The binder covers a mostly helical surface of a MarR family transcriptional regulator from Gammaproteobacteria. Nonpolar side chains line much of this patch, with polar groups among them and arginines in both helices and loops. The binder, a 70-residue miniprotein, meets it chiefly with its second and third helices and the loop between them. All structures and binding outcomes described here come from computation, not measurement.

Target sequence: MDLQIDDFYKDAASGLLMLYQAFPRKVPLYVEDLIGREEPDEFGLPSKRHQACLGALLWLAEEGYLRYESTIGYDALDQAVLSEKGFLRLSRGIPRAITEGEALPPAVDRVQATLAFQLREALAQQHGERIARLTRQLFEQRAVQP

Starting binder: GRSLAERLEELFADADDSFVSFFLLLSQNADPDELTAEDVVYLYEPLFGGPPDRAIELFEEYRRIAREAA

Backbone model:
């Protein structure tokens, strides 16, 4: 079982959505707020789970999905904010299965089809496969023409 | 001339930050005339988890600004 890959997608999605909620304000993005408190190891260093989450956030910054000014030790990215690239990627509509029985107004349906909305749902459901699939679509899907 | 994002930032200067991202999301996926206050209620809470009361208050101002930017 490759838990590191599944954790990466969950941590990336959670981090991006936290910044999406704050956008365009700069906020401290704490690892503990994404994965909960982790006990340090026997040498006083952050757990491997904590370090992996921080690494995912740093990777997101390196790939241009967010910006930050500095780190707060191993705990947080300080003054973090979603980039325009990150915001636009989360705001894209992604095809989903159509649920019959309750017709939604078209505008509501379009908003619910956005990646931000679908990722929020997947995270609330703790649906690991859906989180990973949607997050890969965020990173690897080419821009849709208007 | 000012952009929609600039006007929304001004409108929400003293408000919860999630209103800017929410209304920008709406503007990218719907014309301002396609949405009602009921739609705002239906969409806001699942996405951000908070009560939609302030977003509803600001919805008409958002619609005015979005129509002007169109």
């Amino acid at each position: 079982m490759d838990l590191q890959i599944d954790d990466f997608y969950k941590d990336a999605a959670s981090g991006l959505l936290m910044l999406y909620q704050a956008f365009p304000r700069k906020v401290p993005l704490y690892v503990e707020d994404l994965i909960g408190r982790e006990e340090p190891d026997e040498f006083g260093l952050p757990s491997k789970r904590h370090q992996a989450c921080l690494g995912a956030l740093l990777w997101l910054a390196e790939e241009g999905y967010l910006r930050y000014e500095s780190t707060i030790g191993y705990d947080a990215l300080d003054q973090a904010v979603l980039s325009e690239k990150g915001f636009l990627r989360l705001s894209r509509g992604i095809p989903r299965a159509i649920t019959e029985g309750e017709a939604l107004p078209p505008a509501v349906d379009r908003v619910q089809a956005t990646l931000a909305f679908q990722l929020r749902e997947a995270l609330a459901q703790q649906h690991g496969e859906r989180i990973a699939r949607l997050t890969r679509q965020l990173f690897e899907q080419r821009a849709v023409q208007p | 001339g000012r952009s929609l994002a600039e006007r929304l930032e001004e409108l929400f200067a003293d408000a919860d930050d999630s209103f800017v991202s929410f209304f920008l999301l709406l503007s990218q996926n719907a014309d301002p005339d396609e949405l009602t206050a009921e739609d705002v209620v239906y969409l806001y809470e699942p996405l951000f988890g908070g009560p939609p009361d302030r977003a509803i208050e600001l919805f008409e101002e958002y619609r005015r600004i979005a129509r002007e930017a169109a």

Every replacement is in the binder. Each variant is built on and compared with the baseline, the best design up to that point.

What does D17->A, in helix 2, do?

Result: It is predicted to improve binding and becomes the baseline. Alanine gives up aspartate's salt bridge to target R25 but still packs against target A22 and R25. Binder E9 takes over the salt bridge, and the backbone of binder A15 hydrogen bonds to the same arginine. The smaller side chain may let R25 settle among these partners.

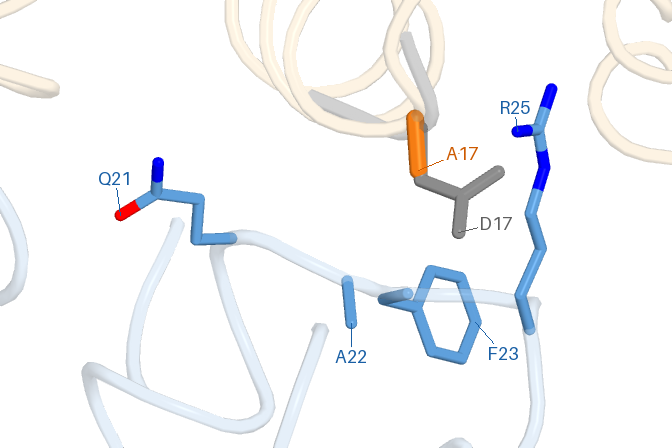
D17->A near target A22 and R25, with the old side chain gray, the new one orange and target residues blue. The close-ups each come from a single predicted structure, whose polar contacts are dashed; only those that persist from model to model count as bonds in the text.

How does D39->Q, in helix 3, fare?

Result: Predicted binding is reduced. Glutamine rests against target V108 just as aspartate does, so the contacts offer no explanation. Losing the negative charge may matter on this arginine-bearing surface.

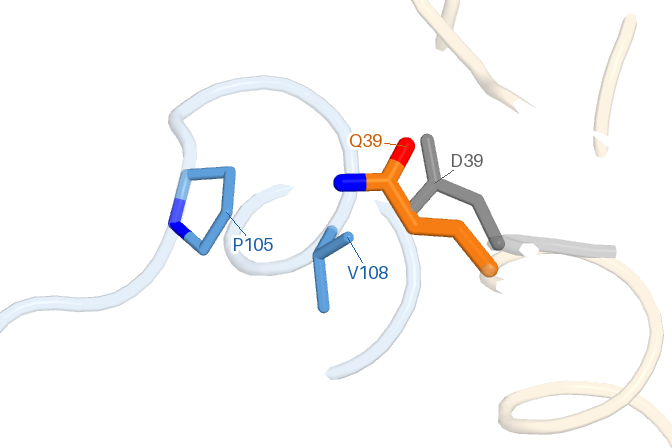
D39->Q beside target P105 and V108.

What follows from L25->V, in helix 2?

Result: The variant is a far poorer predicted binder, with no reliable placement on the target. Leucine lies against target S91 and T114. Valine is shorter and branches close to the backbone, so it probably reaches less far and suits the helix less well.

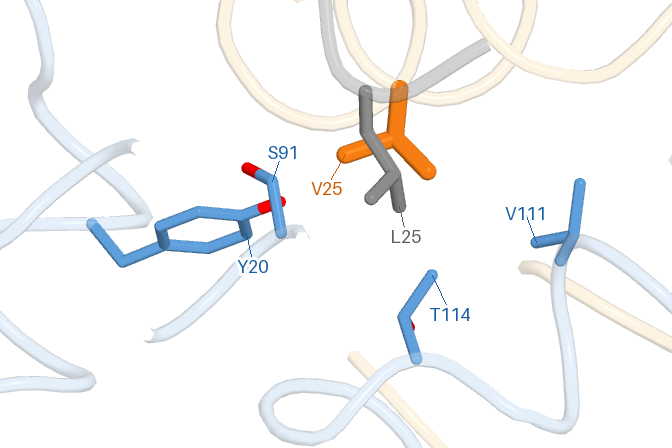
L25->V among target Y20, S91, V111 and T114.

And the neighboring replacement, L26->K?

Result: It is predicted to impair binding severely, and the complex can no longer be modelled with confidence. Leucine makes a nonpolar contact with target V111. Lysine would bring a charge to that spot, close to the like charge of target R110.

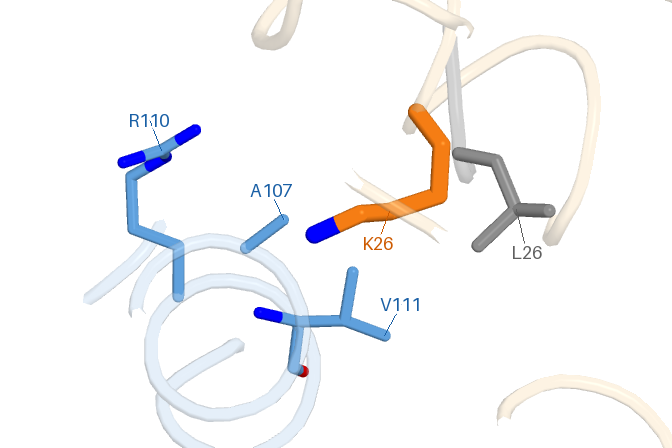
L26->K laid onto the baseline's pose, near target A107, R110 and V111.

What is the effect of L47->A, in helix 3?

Result: The modelled interaction gets much weaker. Leucine packs against target A116 and F117 while its backbone hydrogen bonds to target R120; alanine keeps only the F117 contact. Binder P46 also loses touch with F117, and binder F48 with target Y20, suggesting that leucine's bulk seats this whole stretch.

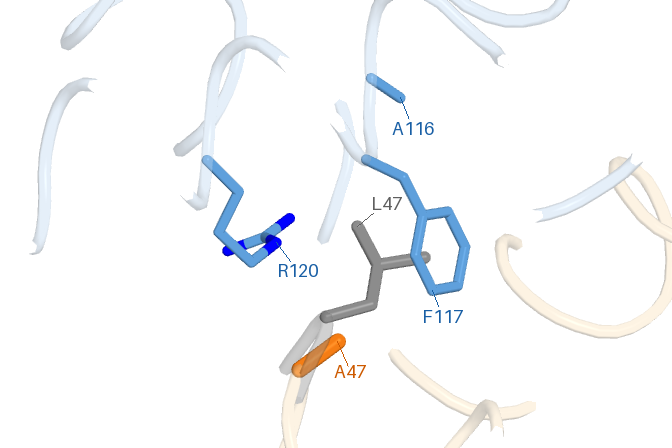
L47->A beside target A116, F117 and R120.

How does A17->Y, in helix 2, compare with the baseline?

Result: It is predicted to bind far worse. Tyrosine still touches target R25 but loses alanine's contact with target A22. Binder E9 no longer packs on R25, and the hydrogen bond from binder A15 disappears. The ring probably crowds a corner that suits a small residue.

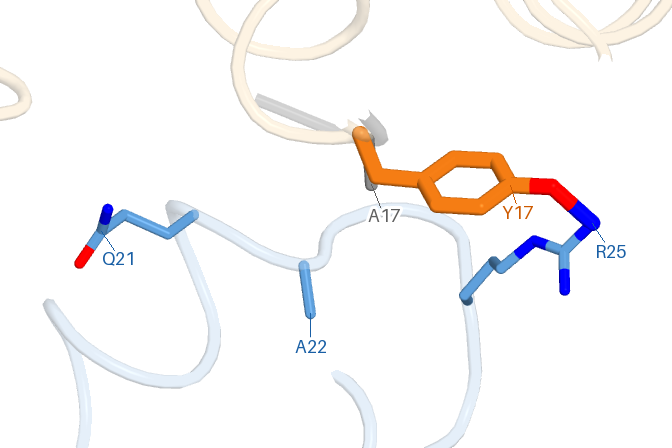
A17->Y near target Q21, A22 and R25.

What happens with D39->E + A55->L, in helices 3 and 4?

Result: Predicted binding is improved, and both replacements enter the baseline. Glutamate keeps aspartate's charge and its contact with target V108, which binder L35 now touches too. Position 55 has no lasting target contact as either residue, though leucine could affect the binder's own packing. The gain cannot be assigned to either replacement alone.

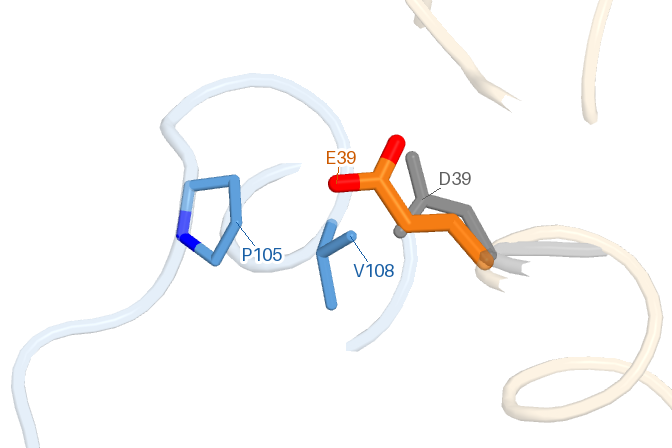
D39->E beside target P105 and V108.

What about L35->Y, in the loop between helices 2 and 3?

Result: This is a poorer predicted binder. Leucine covers target A107 and V108, whereas tyrosine covers A107 and V111. Binder L26 loses its contact with V111, and binder N29 its hydrogen bond to the backbone of target S91. The larger ring seems to displace its neighbors.

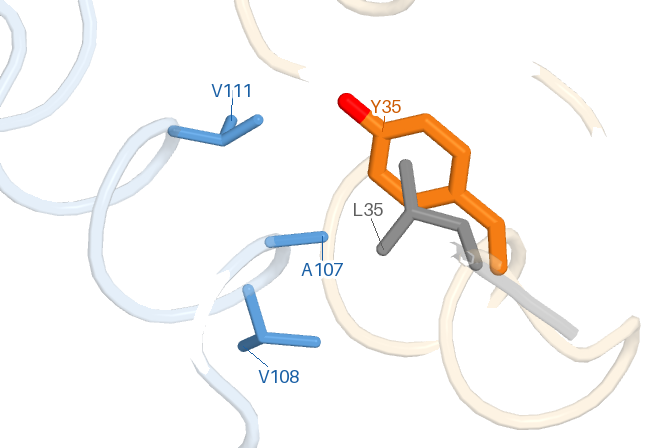
L35->Y with target A107, V108 and V111.

What does P46->K do in helix 3?

Result: The modelled interaction gets stronger, making this variant the baseline. Proline touches only target F117. Lysine keeps that contact and also packs against and hydrogen bonds to target Q112. Its long carbon chain and polar tip appear to suit this mixed surface, and removing proline may also steady the helix.

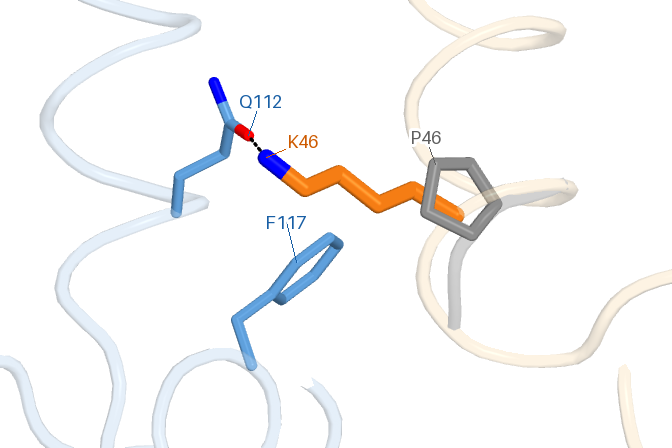
P46->K beside target Q112 and F117.

How does A17->E + L35->D, in helix 2 and the following loop, turn out?

Result: Predicted binding is sharply reduced, and no dependable binding arrangement emerges. Glutamate adds bulk and charge where alanine fits against target A22 and R25. Aspartate puts a charge where leucine covers nonpolar target A107 and V108. Either or both could be responsible.

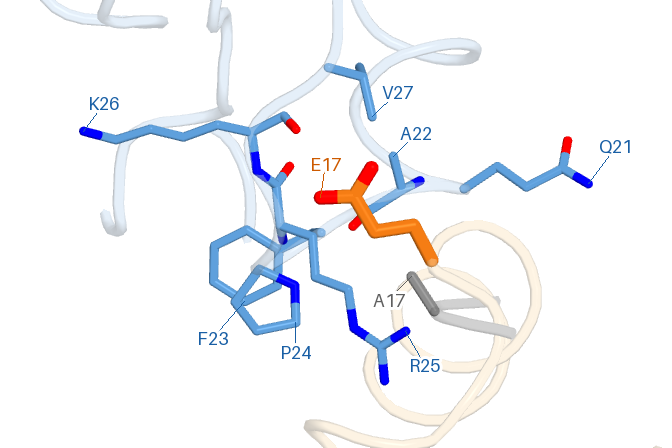
A17->E laid onto the baseline's pose, near target A22, P24 and R25.

What comes of A15->S, in the loop before helix 2?

Result: Predicted binding is essentially unchanged, and the baseline keeps alanine. Both residues hydrogen bond to target R25 through the backbone, which probably explains why the added hydroxyl matters so little.

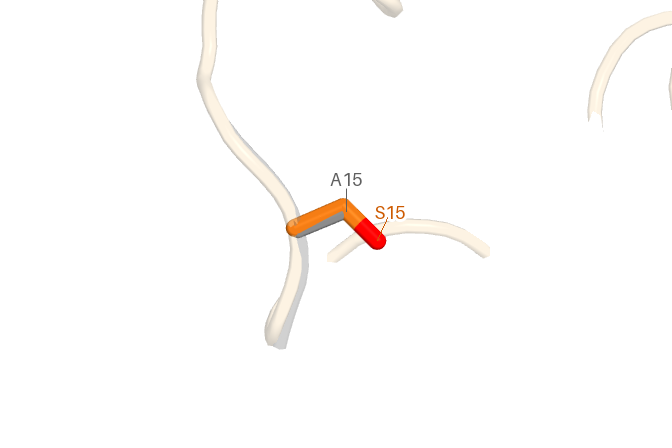
A15->S, with no target residue close enough to be drawn.

Where does Q28->R + F48->M, in helices 2 and 3, lead?

Result: The pair is predicted to impair binding greatly. Glutamine only grazes target L88 and S91, while arginine packs on L88. Methionine retains phenylalanine's contacts with target Y20 and Q21. Elsewhere, binder S21 loses its hydrogen bond to the backbone of target Q21, and binder L25 leaves S91. The new charge or the missing ring may unsettle helix 2, but their effects cannot be separated.

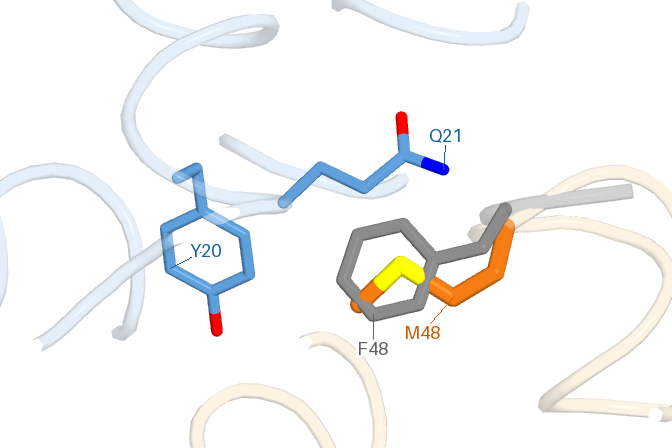
F48->M beside target Y20 and Q21.

What is the outcome of L47->N, in helix 3?

Result: The variant is predicted to bind worse. Asparagine keeps the F117 contact and the backbone bond to target R120, even adding a side-chain hydrogen bond to that arginine. However, it loses target A116, and binder K46 slips off target F117. Taken with the alanine variant, this suggests that polar bonding only partly makes up for leucine's nonpolar bulk.

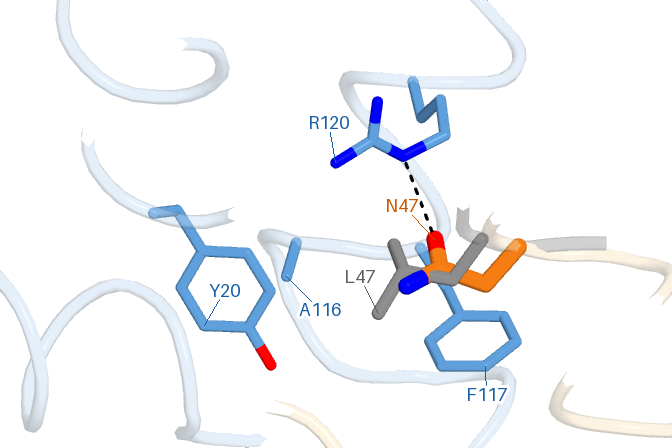
L47->N with target A116, F117 and R120.

How does L24->I, in helix 2, affect the design?

Result: The modelled interaction gets weaker. Leucine touches target F23 and F87, but isoleucine reaches only F87. Binder E9 and F12 also lose their bonds to target R25. Since the two side chains are equal in size, the position of the branch is the likely cause.

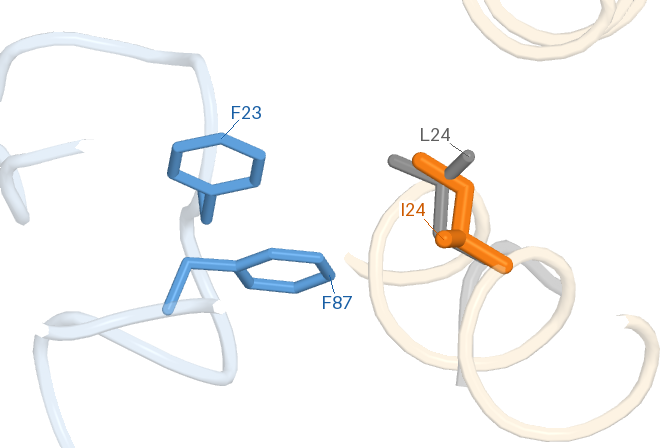
L24->I beside target F23 and F87.

What does A30->W do in the loop after helix 2?

Result: Predicted binding is greatly reduced, with no convincing fit to the target. Alanine just brushes target A107 and R110. Such light contact need not mean spare room: tryptophan probably collides with the target or distorts the loop.

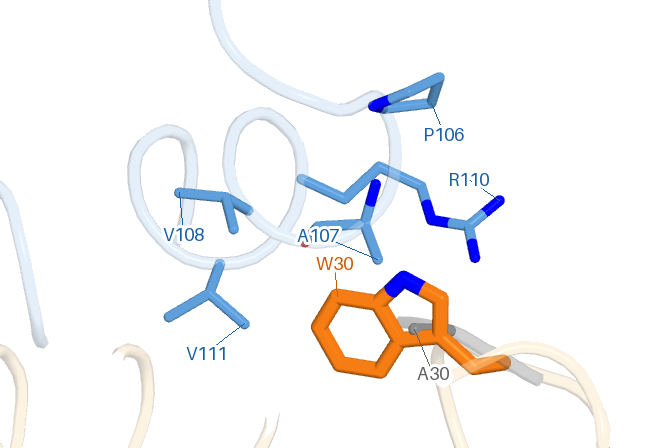
A30->W near target A107, R110 and V111.

How does L43->R + F48->Y, both in helix 3, fare?

Result: It is a much poorer predicted binder, and its position on the target is uncertain. Leucine sits against target V111, Q112 and F117, a largely nonpolar site where arginine's charge would be hard to accommodate. Tyrosine adds a hydroxyl to the ring that lies against target Y20 and Q21. Neither replacement can be singled out.

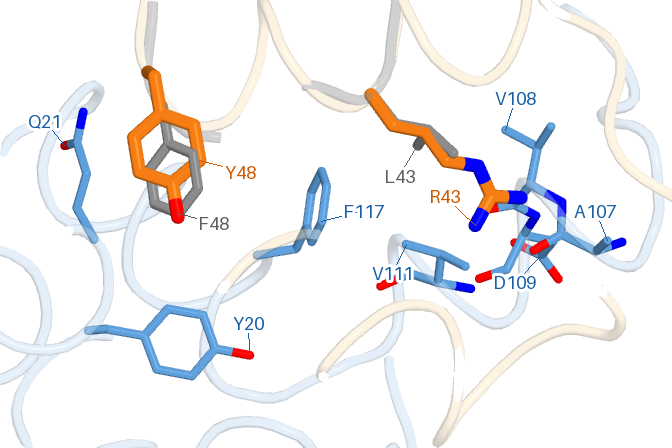
L43->R + F48->Y laid onto the baseline's pose, near target Y20, Q21, V111 and F117.

What about A70->Q, at the binder's C-terminus?

Result: The modelled interaction stays about the same, so the baseline stands. Neither alanine nor glutamine makes a persistent contact with the target from here.

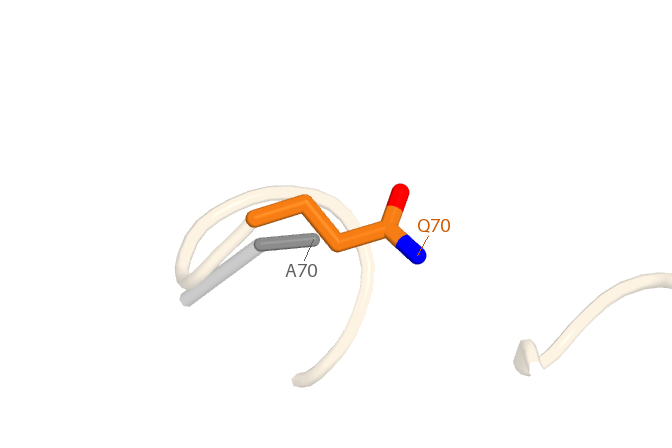
A70->Q, with no target residue near enough to be shown.

What follows from L43->H, in helix 3?

Result: It is predicted to bind far worse, again without a trustworthy model of the complex. This time position 43 changes alone, which points to the importance of leucine's packing against target V111, Q112 and F117. Histidine's flat, polar ring is probably a poor match for that site.

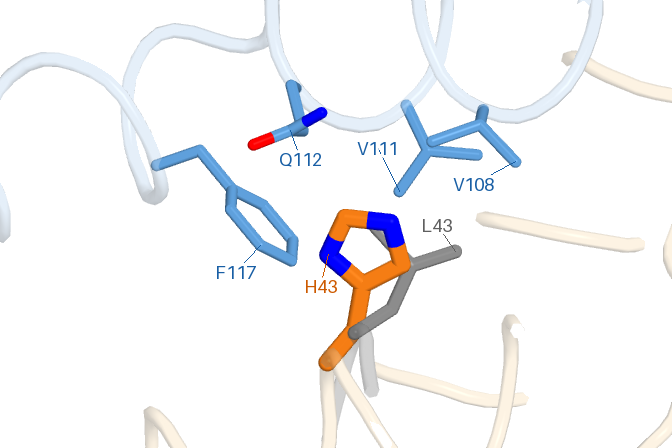
L43->H laid onto the baseline's pose, among target V108, V111, Q112 and F117.

What is the effect of S18->T + L24->F, both in helix 2?

Result: Together they are predicted to impair binding. Threonine loses serine's backbone hydrogen bond with target Q21 and only skims Q21 and R25. Phenylalanine keeps target F87 but trades F23 for L88 and S91. As with L24->I, binder E9 and F12 lose their bonds to target R25, so leucine's fit may help hold this end in place, though threonine could also contribute.

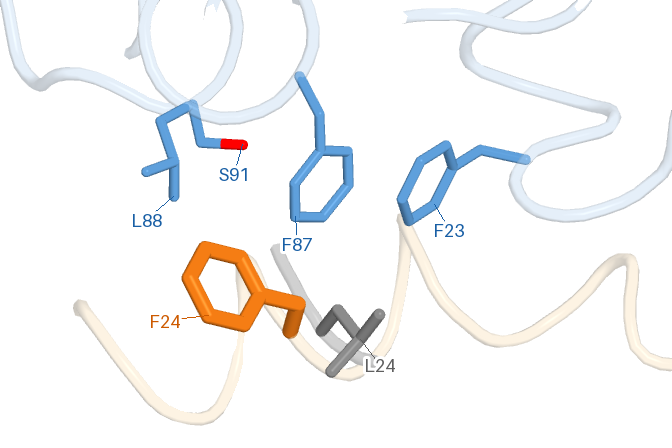
L24->F among target F23, F87, L88 and S91.

The best design overall carries D17->A + D39->E + P46->K + A55->L. It is predicted to bind far better than the starting binder, and its interface is modelled with confidence.

Final binder: GRSLAERLEELFADADASFVSFFLLLSQNADPDELTAEEVVYLYEKLFGGPPDRLIELFEEYRRIAREAA

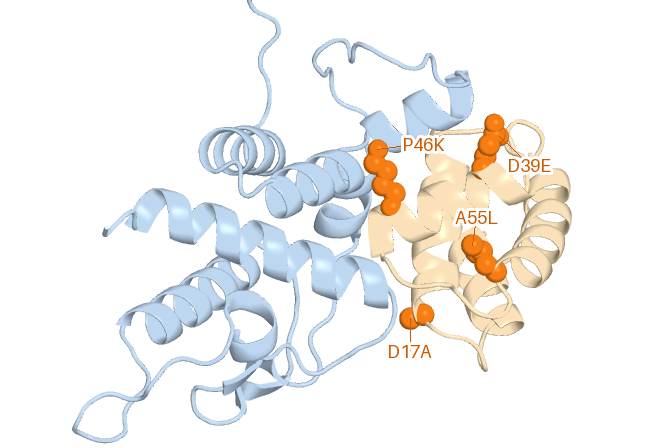
The final complex, with the target pale blue, the binder pale orange and the side chains that differ from the start as orange spheres.

The predictions favor a binder that covers this target with well-fitted leucines. In helix 2, binder L24 meets target F23 and F87, L25 lies against Y20, S91, T114 and F117, and L26 covers V111. Binder L35 covers target A107 and V108 from the loop. In helix 3, binder L43 packs on target V111, Q112 and F117, and L47 on A116 and F117. Binder F48 rests against target Y20 and Q21, although it is never varied alone.

Around this core, the predictions favor a small residue at binder position 17, leaving target R25 to binder E9 and nearby backbone groups. They also favor an acidic residue at binder position 39 and a long side chain with a polar tip at 46, where lysine reaches target Q112. They weigh against large rings at binder positions 17, 30 and 35, branching near the backbone at 24 and 25, charged or polar residues at 26, 43 and 47, and trimming 47 to alanine.